The target is the bacterial 16S rRNA (guanine(1405)-N(7))-methyltransferase.

Target sequence: MLKIDKALALEQLIADVSNSSKYKDICPELINAIGTQELGKRRSLKEAVKATKNKLHQIGGAYLDGRDNQASWLAELSEAIKTGQPAQLKQSCRQIMENHASTRERLPILDEFYTVLFEQLPPIQSILDIACGLNPLALPWMPLTETPATYYAYDIYQHMMDFLAAYFELMQIAGQAQARDVIQTCPTQPVDLALLLKVLPCLEQVNKNAAHQLLHNLNARHIIVSYPIQSLGGKSKGMASYYEEHFKRLVSDDNWKIHKLEFSTELVFLIDTEQETT

Starting minibinder sequence: MTPEERRLRRLLRAFLDFMEGRLDMEDPDFKRLMREVRGTDDPASVRSFFSVSSTYLSDLADEVLGR

Folding the sequences together gives this model.
């Protein structure tokens, strides 16, 4: 196949996927990356388009349809901030976080999650949140040492990230909220803490090496990686043991100090990337 | 085969159908299965569960279903 024929096919694939109402909000860099892979695997453009849409559906299926509500969410957040009452802001943030499956699933443990994790860390002033969903709304639960905090948030949905950028303005958060394919353009700005919350298995669906590449391309002193440990009928411990073994293999060549923490629905690995020995 | 084993096999087959784009998320038997396993049949929650657990479920399906 000629290079020109493949380039035209990719252009047509991107147009088809981006014109779909389900996928038009996804950042173009991710559509390009997956489409390129599927064009290389499939015998026809039609098959590649279908496979691309299927993979995007698998990766990005966690977001509930809340795009039409973002103006009202910002109005509610603005009113809550004006009261000066932290409890009102937290209540509004909880309600909004129900609109993304991962943040909704964390709500039952949210009051302890960041408190417990940050107790294991030195003072944190900057955060990188990758595949963040609505997690930046959990900022009121994070015991940060300075204001304004510096927070970089990336995910693949344009409207969700536009909402979070407006939220950062309301909260006077320094940093950035932006739609981005972090595998293609890994953020390398130095941060105190990187959050990879229930994201690495999703990345491995796109590219089997993506989790390892991301962990080693980040410029973070501390990294939090988490995995689900949700019940399959009361047997959730099998998943926790599986992911512990999986994670240990993933970082087996690294000389990092690692702490394991287990919450009722989430298994967490806290990584200190400073080398212990030479 | 125990009822728990039967339920696990049904879940793993549904996961494989999901990965191939063949799963009917509105099927009443599937929704009941998800309420039993996850406490919810909400489509976004189901997609999230399959997506973030995909490595585990893939390996388990290979082991349990003899793939």
């Amino acid at each position: 196949m000629l290079k020109i024929d493949k380039a035209l096919a990719l252009e047509q694939l991107i147009a088809d996927v981006s014109n779909s109402s389900k996928y038009k909000d996804i950042c173009p860099e991710l559509i390009n990356a997956i489409g390129t892979q599927e064009l290389g695997k499939r015998r026809s453009l039609k098959e590649a388009v279908k496979a691309t849409k299927n993979k995007l559906h698998q990766i990005g299926g966690a977001y509930l349809d809340g795009r039409d509500n973002q103006a009202s969410w910002l109005a509610e957040l603005s009113e809550a901030i004006k009261t000066g009452q932290p409890a009102q802001l937290k209540q509004s943030c909880r309600q909004i976080m129900e609109n993304h499956a991962s943040t909704r699933e964390r709500l039952p443990i949210l009051d302890e999650f960041y408190t417990v994790l940050f107790e294991q860390l030195p003072p944190i002033q900057s955060i990188l949140d990758i595949a963040c969903g609505l997690n930046p709304l959990a900022l009121p639960w994070m015991p940060l040492t300075e204001t304004p905090a510096t927070y970089y948030a990336y995910d693949i949905y344009q409207h969700m990230m536009d909402f979070l950028a407006a939220y950062f303005e309301l909260m006077q958060i320094a940093g950035q909220a932006q739609a981005r394919d972090v595998i293609q353009t890994c953020p390398t700005q130095p941060v105190d803490l990187a959050l990879l919350l229930k994201v690495l298995p999703c990345l491995e669906q796109v590219n089997k090496n993506a989790a390892h590449q991301l962990l080693h391309n980040l410029n973070a002193r501390h990294i939090i990686v988490s995995y689900p440990i949700q019940s399959l009928g009361g047997k959730s411990k099998g998943m926790a043991s599986y992911y512990e073994e999986h994670f240990k293999r993933l970082v087996s060549d690294d000389n990092w100090k690692i702490h394991k923490l287990e919450f009722s629905t989430e298994l967490v690995f806290l990584i200190d990337t400073e080398q212990e020995t030479t | 085969m125990t009822p728990e084993e039967r339920r696990l096999r049904r879940l793993l087959r549904a996961f494989l159908d999901f990965m191939e784009g063949r799963l009917d998320m509105e099927d009443p038997d599937f929704k009941r299965l998800m309420r039993e396993v996850r406490g919810t049949d909400d489509p976004a929650s189901v997609r999230s569960f399959f997506s973030v657990s995909s490595t585990y479920l893939s390996d388990l399906a290979d082991e349990v279903l003899g793939r």

All structures and binding effects here are predicted from computer models, not measured.

The first candidate applies M19->I to the starting design, our initial template for editing. In the binder's first helix, M19 rests against target Q58 and hydrogen-bonds to it through the backbone. Relative to the template, the edit gives a predicted equivalent binder and is not kept. I19 makes both contacts too, probably because a backbone bond asks little of the side chain.

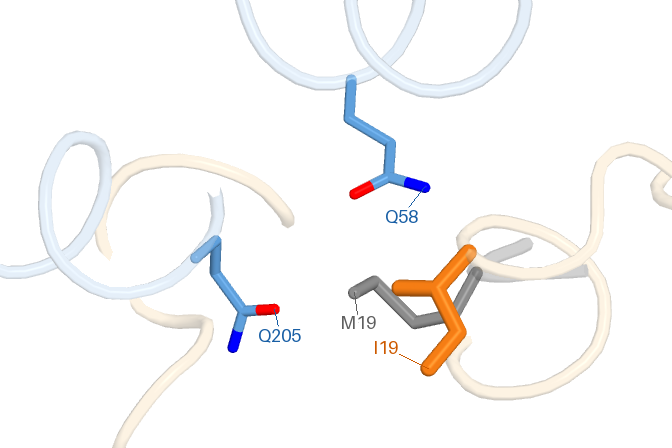
M19->I near target Q58 and Q205, with the old side chain gray, the new one orange and target residues blue. Here and below, any dashes link polar atoms that lie close in one sampled model; only those that persist from model to model count as bonds in the text.

Next comes G21->N + D42->W + L60->F. In the binder's loops, G21 grazes target N54 and D42 forms a salt bridge with target R104; L60, in the third helix, brushes target L232. The prediction is a far worse binder, so the template stays. No reliable bound arrangement emerges. Removing the charge that pairs with R104 is a plausible cause, though the three edits cannot be separated.

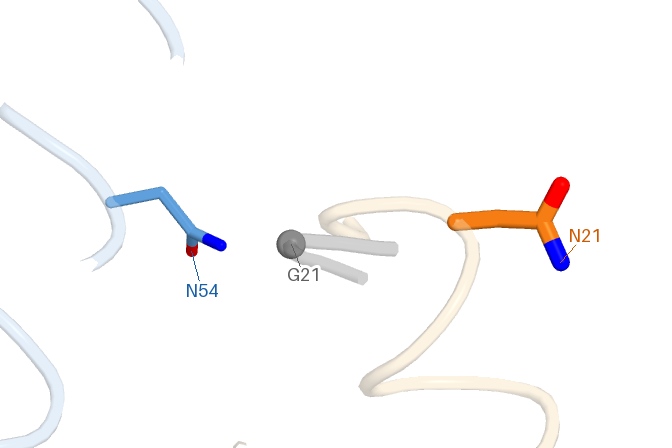
G21->N beside target N54, with the candidate overlaid on the template's pose.

Now consider F18->H + F49->Q + Y56->R. Binder F18, in the first helix, leans on target Q58. In the third helix, F49 meets target L232, and Y56 nestles among target L232, G238, M239, Y242 and Y243. If these edits are applied, binding is expected to fall sharply, and they are dropped. The binder cannot be placed with confidence. Trading aromatic rings for more polar groups probably strips away hydrophobic packing.

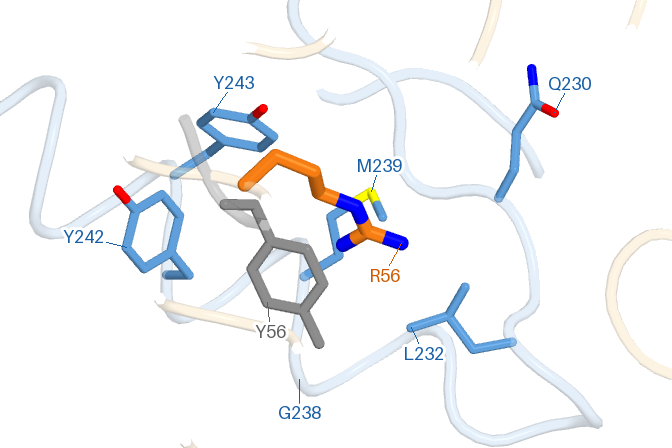
Y56->R overlaid on the template's pose, among target L232, G238, M239, Y242 and Y243.

S53->G alters a third-helix binder residue that only skims target P228, M239 and Y243. The edit seems to do nothing to predicted binding and is not retained. Glycine skims the same residues, while contacts shift around target H57 and Q58. The serine hydroxyl apparently contributes little.

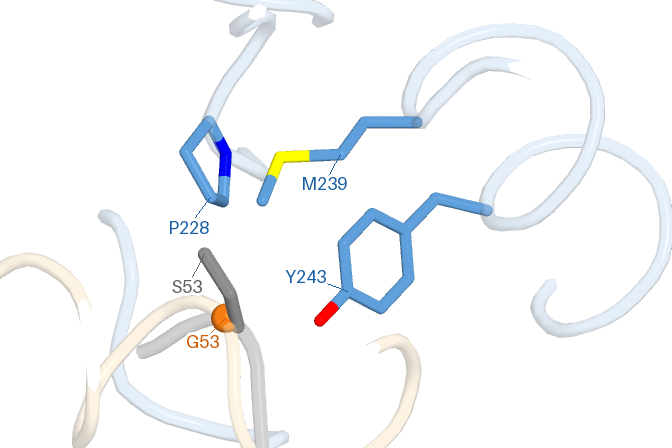
S53->G with target P228, M239 and Y243.

S53->Y puts a large ring at the same lightly engaged position. Relative to the template, it makes a poorer binder in the prediction and is rejected. Y53 presses against target P228 and M239 and hydrogen-bonds to the backbone of Q230. However, binder L11 leaves target L232, and hydrogen bonds from binder R38 to target Q230 and binder V52 to target Y243 disappear. The ring may gain its own contacts by nudging the rest of the interface out of place.

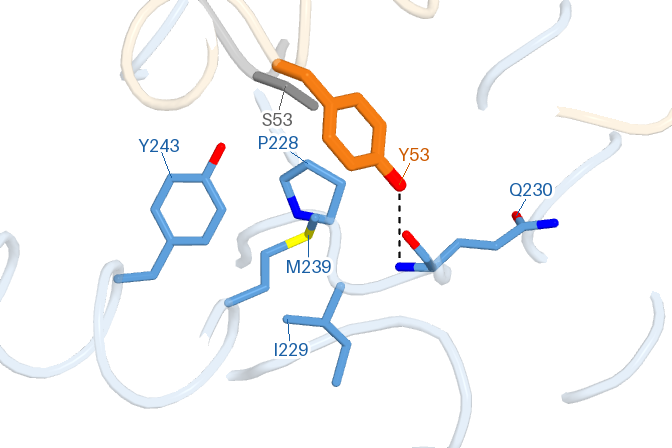
S53->Y with target P228, Q230, M239 and Y243.

R47->F + F49->L + S53->N lies wholly within the binder's third helix. R47 lies along target H57 and G61, F49 touches target L232, and S53 sits near target M239. The modelled verdict is much weaker binding, and the template stands. The complex is too uncertain for its contacts to explain the loss or single out an edit.

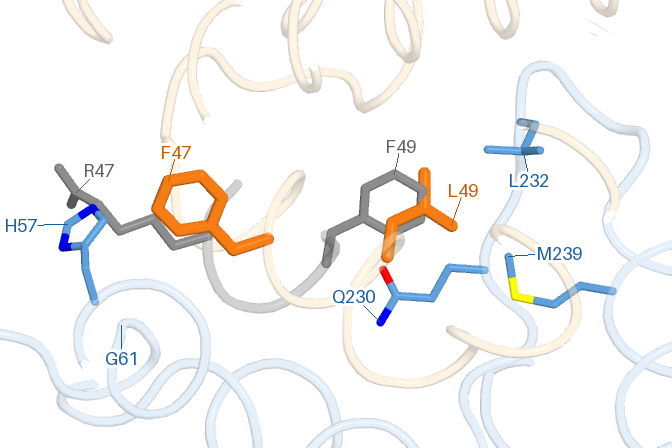
R47->F + F49->L overlaid on the template's pose, near target H57, G61, Q230 and L232.

Take T55->P, also in the third helix. Binder T55 hydrogen-bonds to target E204 and engages target Y242 through packing and a backbone hydrogen bond. With this edit, predicted binding goes up, and the candidate becomes the template. P55 gives up the E204 bond, keeps both Y242 contacts and adds packing against target P201. Proline often disrupts helices, but here its compact nonpolar ring seems to suit the surface better than a hydroxyl does.

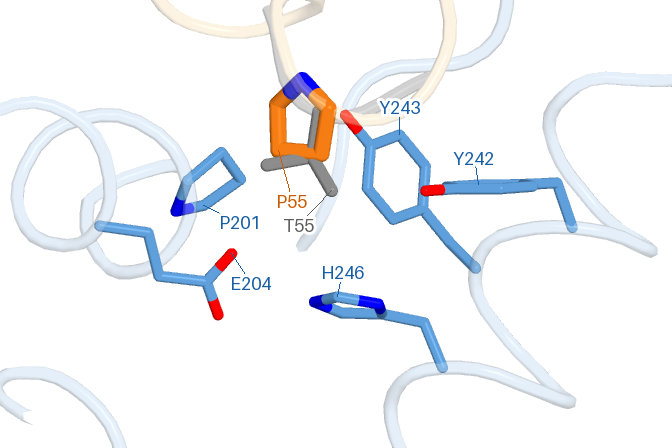
T55->P with target P201, E204 and Y242.

On this template comes M19->L + V52->S + S53->Y. Binder M19 contacts target Q58, and S53 remains lightly engaged. Its neighbor V52 fits against target C202 and P228, with a backbone hydrogen bond to Y243. The combination seems to hurt predicted binding badly and is discarded. No dependable pose is found. S53->Y was already unfavorable alone on the earlier template, and a polar serine at 52 may compound the problem.

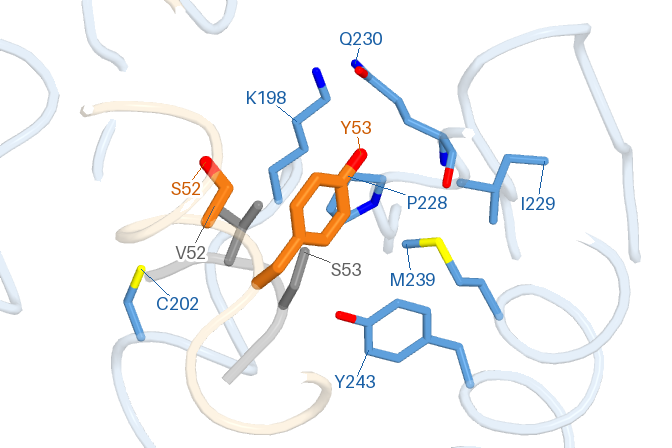
V52->S + S53->Y with target C202, P228, M239 and Y243.

V52->R + S53->N + Y56->F revisits those two neighbors and adds binder Y56, which now also hydrogen-bonds to the backbone of target K237. Relative to the template, the result is a far poorer predicted binder, and it is set aside. R52 bonds to the backbone of target K198 but no longer packs against P228, and N53 bonds to target Y243. F56 loses target K237, G238 and Y243. The new polar contacts apparently cannot repay what is lost, though no single edit can be blamed.

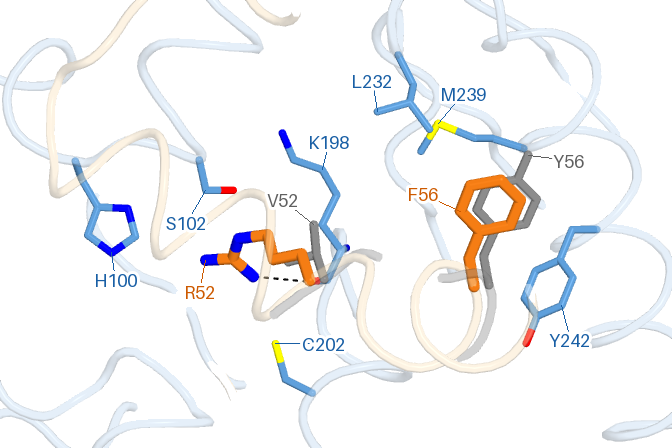
Y56->F + V52->R with target K198, C202, L232, M239 and Y242.

Turn to F18->W + S48->Y + E63->R. Binder F18 touches target Q58; in the third helix, S48 touches target A62 and E63 has no lasting partner. The prediction reads as a probably neutral change, so the template is unchanged. W18 keeps Q58, while Y48 spreads over target A62, A101, S102, E105 and K198, hydrogen-bonding to S102 and K198. Binder D59 loses its hydrogen bond to target Y242, which may offset the gain. More contacts need not mean a better design.

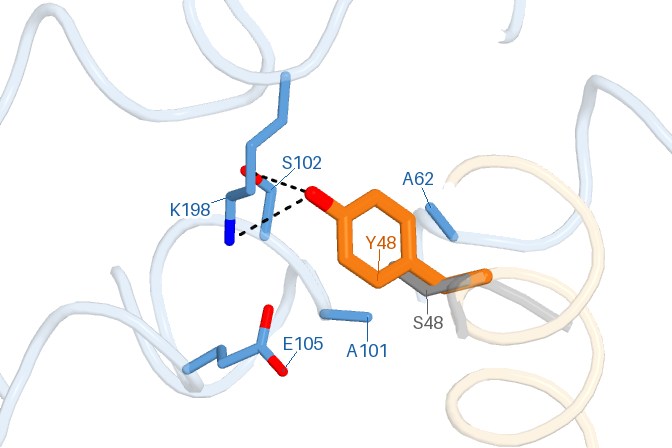
S48->Y with target A62, A101, S102, E105 and K198.

F18->W + K31->R + S53->N changes the binder's ring beside target Q58, a second-helix lysine with no stable target contact, and the serine near target M239. If these edits are applied, computed binding stays flat, so they are not adopted. W18 reaches target H57 as well as Q58, and N53 engages target M239 and Y243. Losses may cancel these gains: binder F49 and P55 stop packing against target Q230 and Y242, respectively, and binder V52 loses its bond to target Y243.

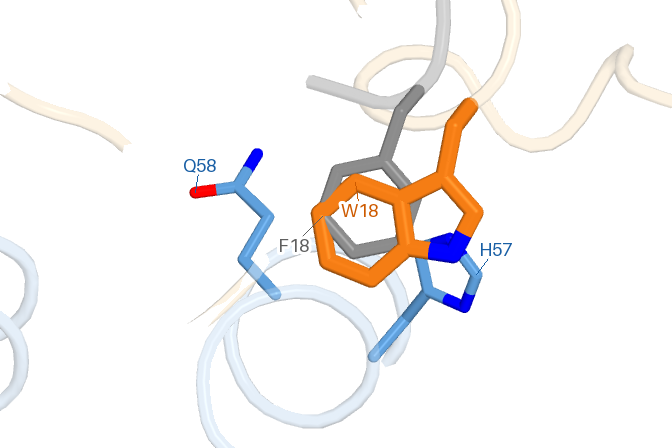
F18->W with target H57 and Q58.

In L11->F + M34->F + Y56->F, three binder residues become phenylalanine. First-helix L11 touches target L232, second-helix M34 has no consistent target partner, and Y56 bonds to the backbone of target K237 amid extensive packing. The edits seem to hurt modelled binding and are left behind. F11 keeps L232 and F56 keeps most of its packing, but the K237 contacts vanish. So do binder V37 and F49 contacts with target Q230, and binder R38's salt bridge to target E105. Both candidates containing Y56->F fare worse, suggesting that the hydroxyl matters, although neither isolates it.

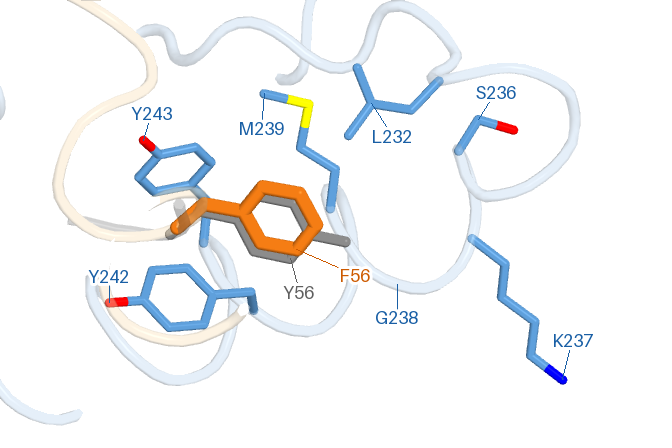
Y56->F with target L232, K237, G238, M239, Y242 and Y243.

Next is F18->W + R38->L + S48->Y. Binder F18 and S48 touch target Q58 and A62, respectively, while second-helix R38 pairs with target E105 and hydrogen-bonds to Q230. Relative to the template, these edits make a better predicted binder, and all three are carried forward. W18 lies against target H57 and Q58 and hydrogen-bonds to H57. L38 rests on target Q230, and Y48 covers target A62, A101, S102, E105 and K198.

The same two aromatic edits were neutral alongside E63->R. Perhaps replacing the long arginine at 38 lets Y48 settle more comfortably beside E105. That remains an inference, since R38->L is never tested alone and the two candidates also differ at position 63.

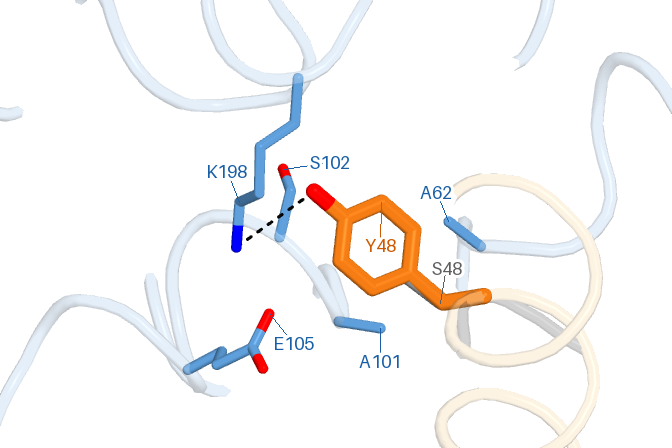
S48->Y among target A62, A101, S102, E105 and K198.

M19->Y + F49->S + V52->I is made on the updated template, where binder M19 contacts target N54 and Q58, F49 meets target Q230, and V52 contacts target P228 and Y243. The forecast is a much worse binder, and the edits are dropped. I52 preserves valine's contacts, but Y19 retains only a backbone bond to Q58, and S49 scarcely reaches target E105. Binder V37 and L38 also lose target Q230. Removing the ring at 49 plausibly loosens this region, though the other edits may contribute.

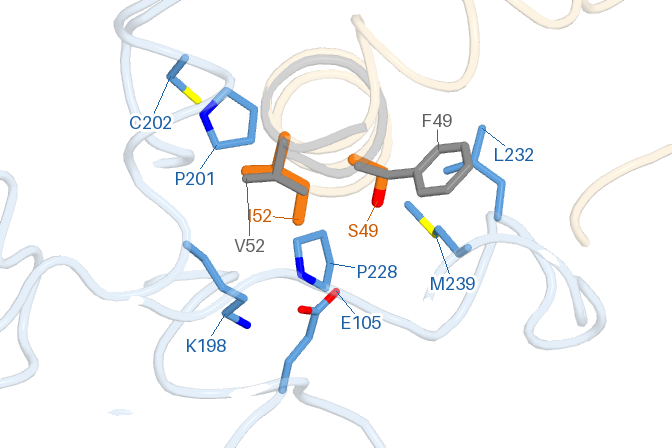
V52->I + F49->S with target E105, C202, P228 and L232.

The best design overall therefore carries F18->W + R38->L + S48->Y + T55->P. It is predicted to bind better than the starting design, with a confidently modelled interface.

Final sequence: MTPEERRLRRLLRAFLDWMEGRLDMEDPDFKRLMREVLGTDDPASVRYFFSVSSPYLSDLADEVLGR

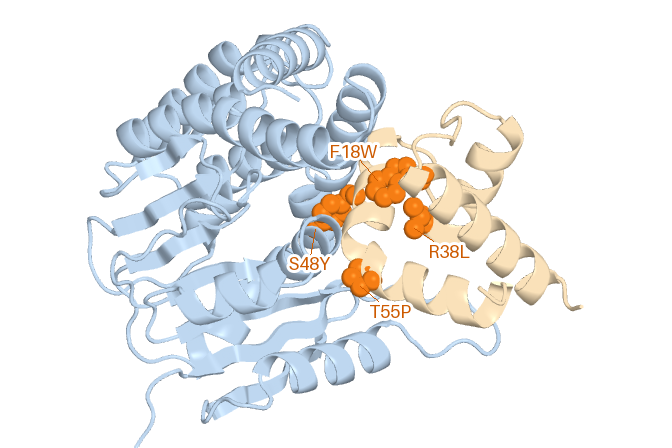
The whole final complex, with the target pale blue, the binder pale orange and side chains that differ from the start as orange spheres.

What does this target want from a binder? The predictions favor an interface carried mainly by the third helix, with compact nonpolar residues at 52 and 55 against target P228, P201 and Y242. Proline at 55 is the only gain traced to a single edit. They also favor keeping F49 near target Q230, and a tyrosine at 56 that packs around target M239 and bonds to the K237 backbone. As a group, W18 against target H57 and Q58, L38 against Q230 and Y48 across the patch around S102 are preferred. Binder D42 and R47 retain their contacts with target R104 and H57, respectively, though neither is tested alone.

The predictions argue for keeping position 53 small, since glycine is tolerated there and tyrosine is not. With less certainty, because the evidence comes from combined edits, they disfavor polar or charged residues at 52, loss of the ring at 49 and replacement of the tyrosine at 56.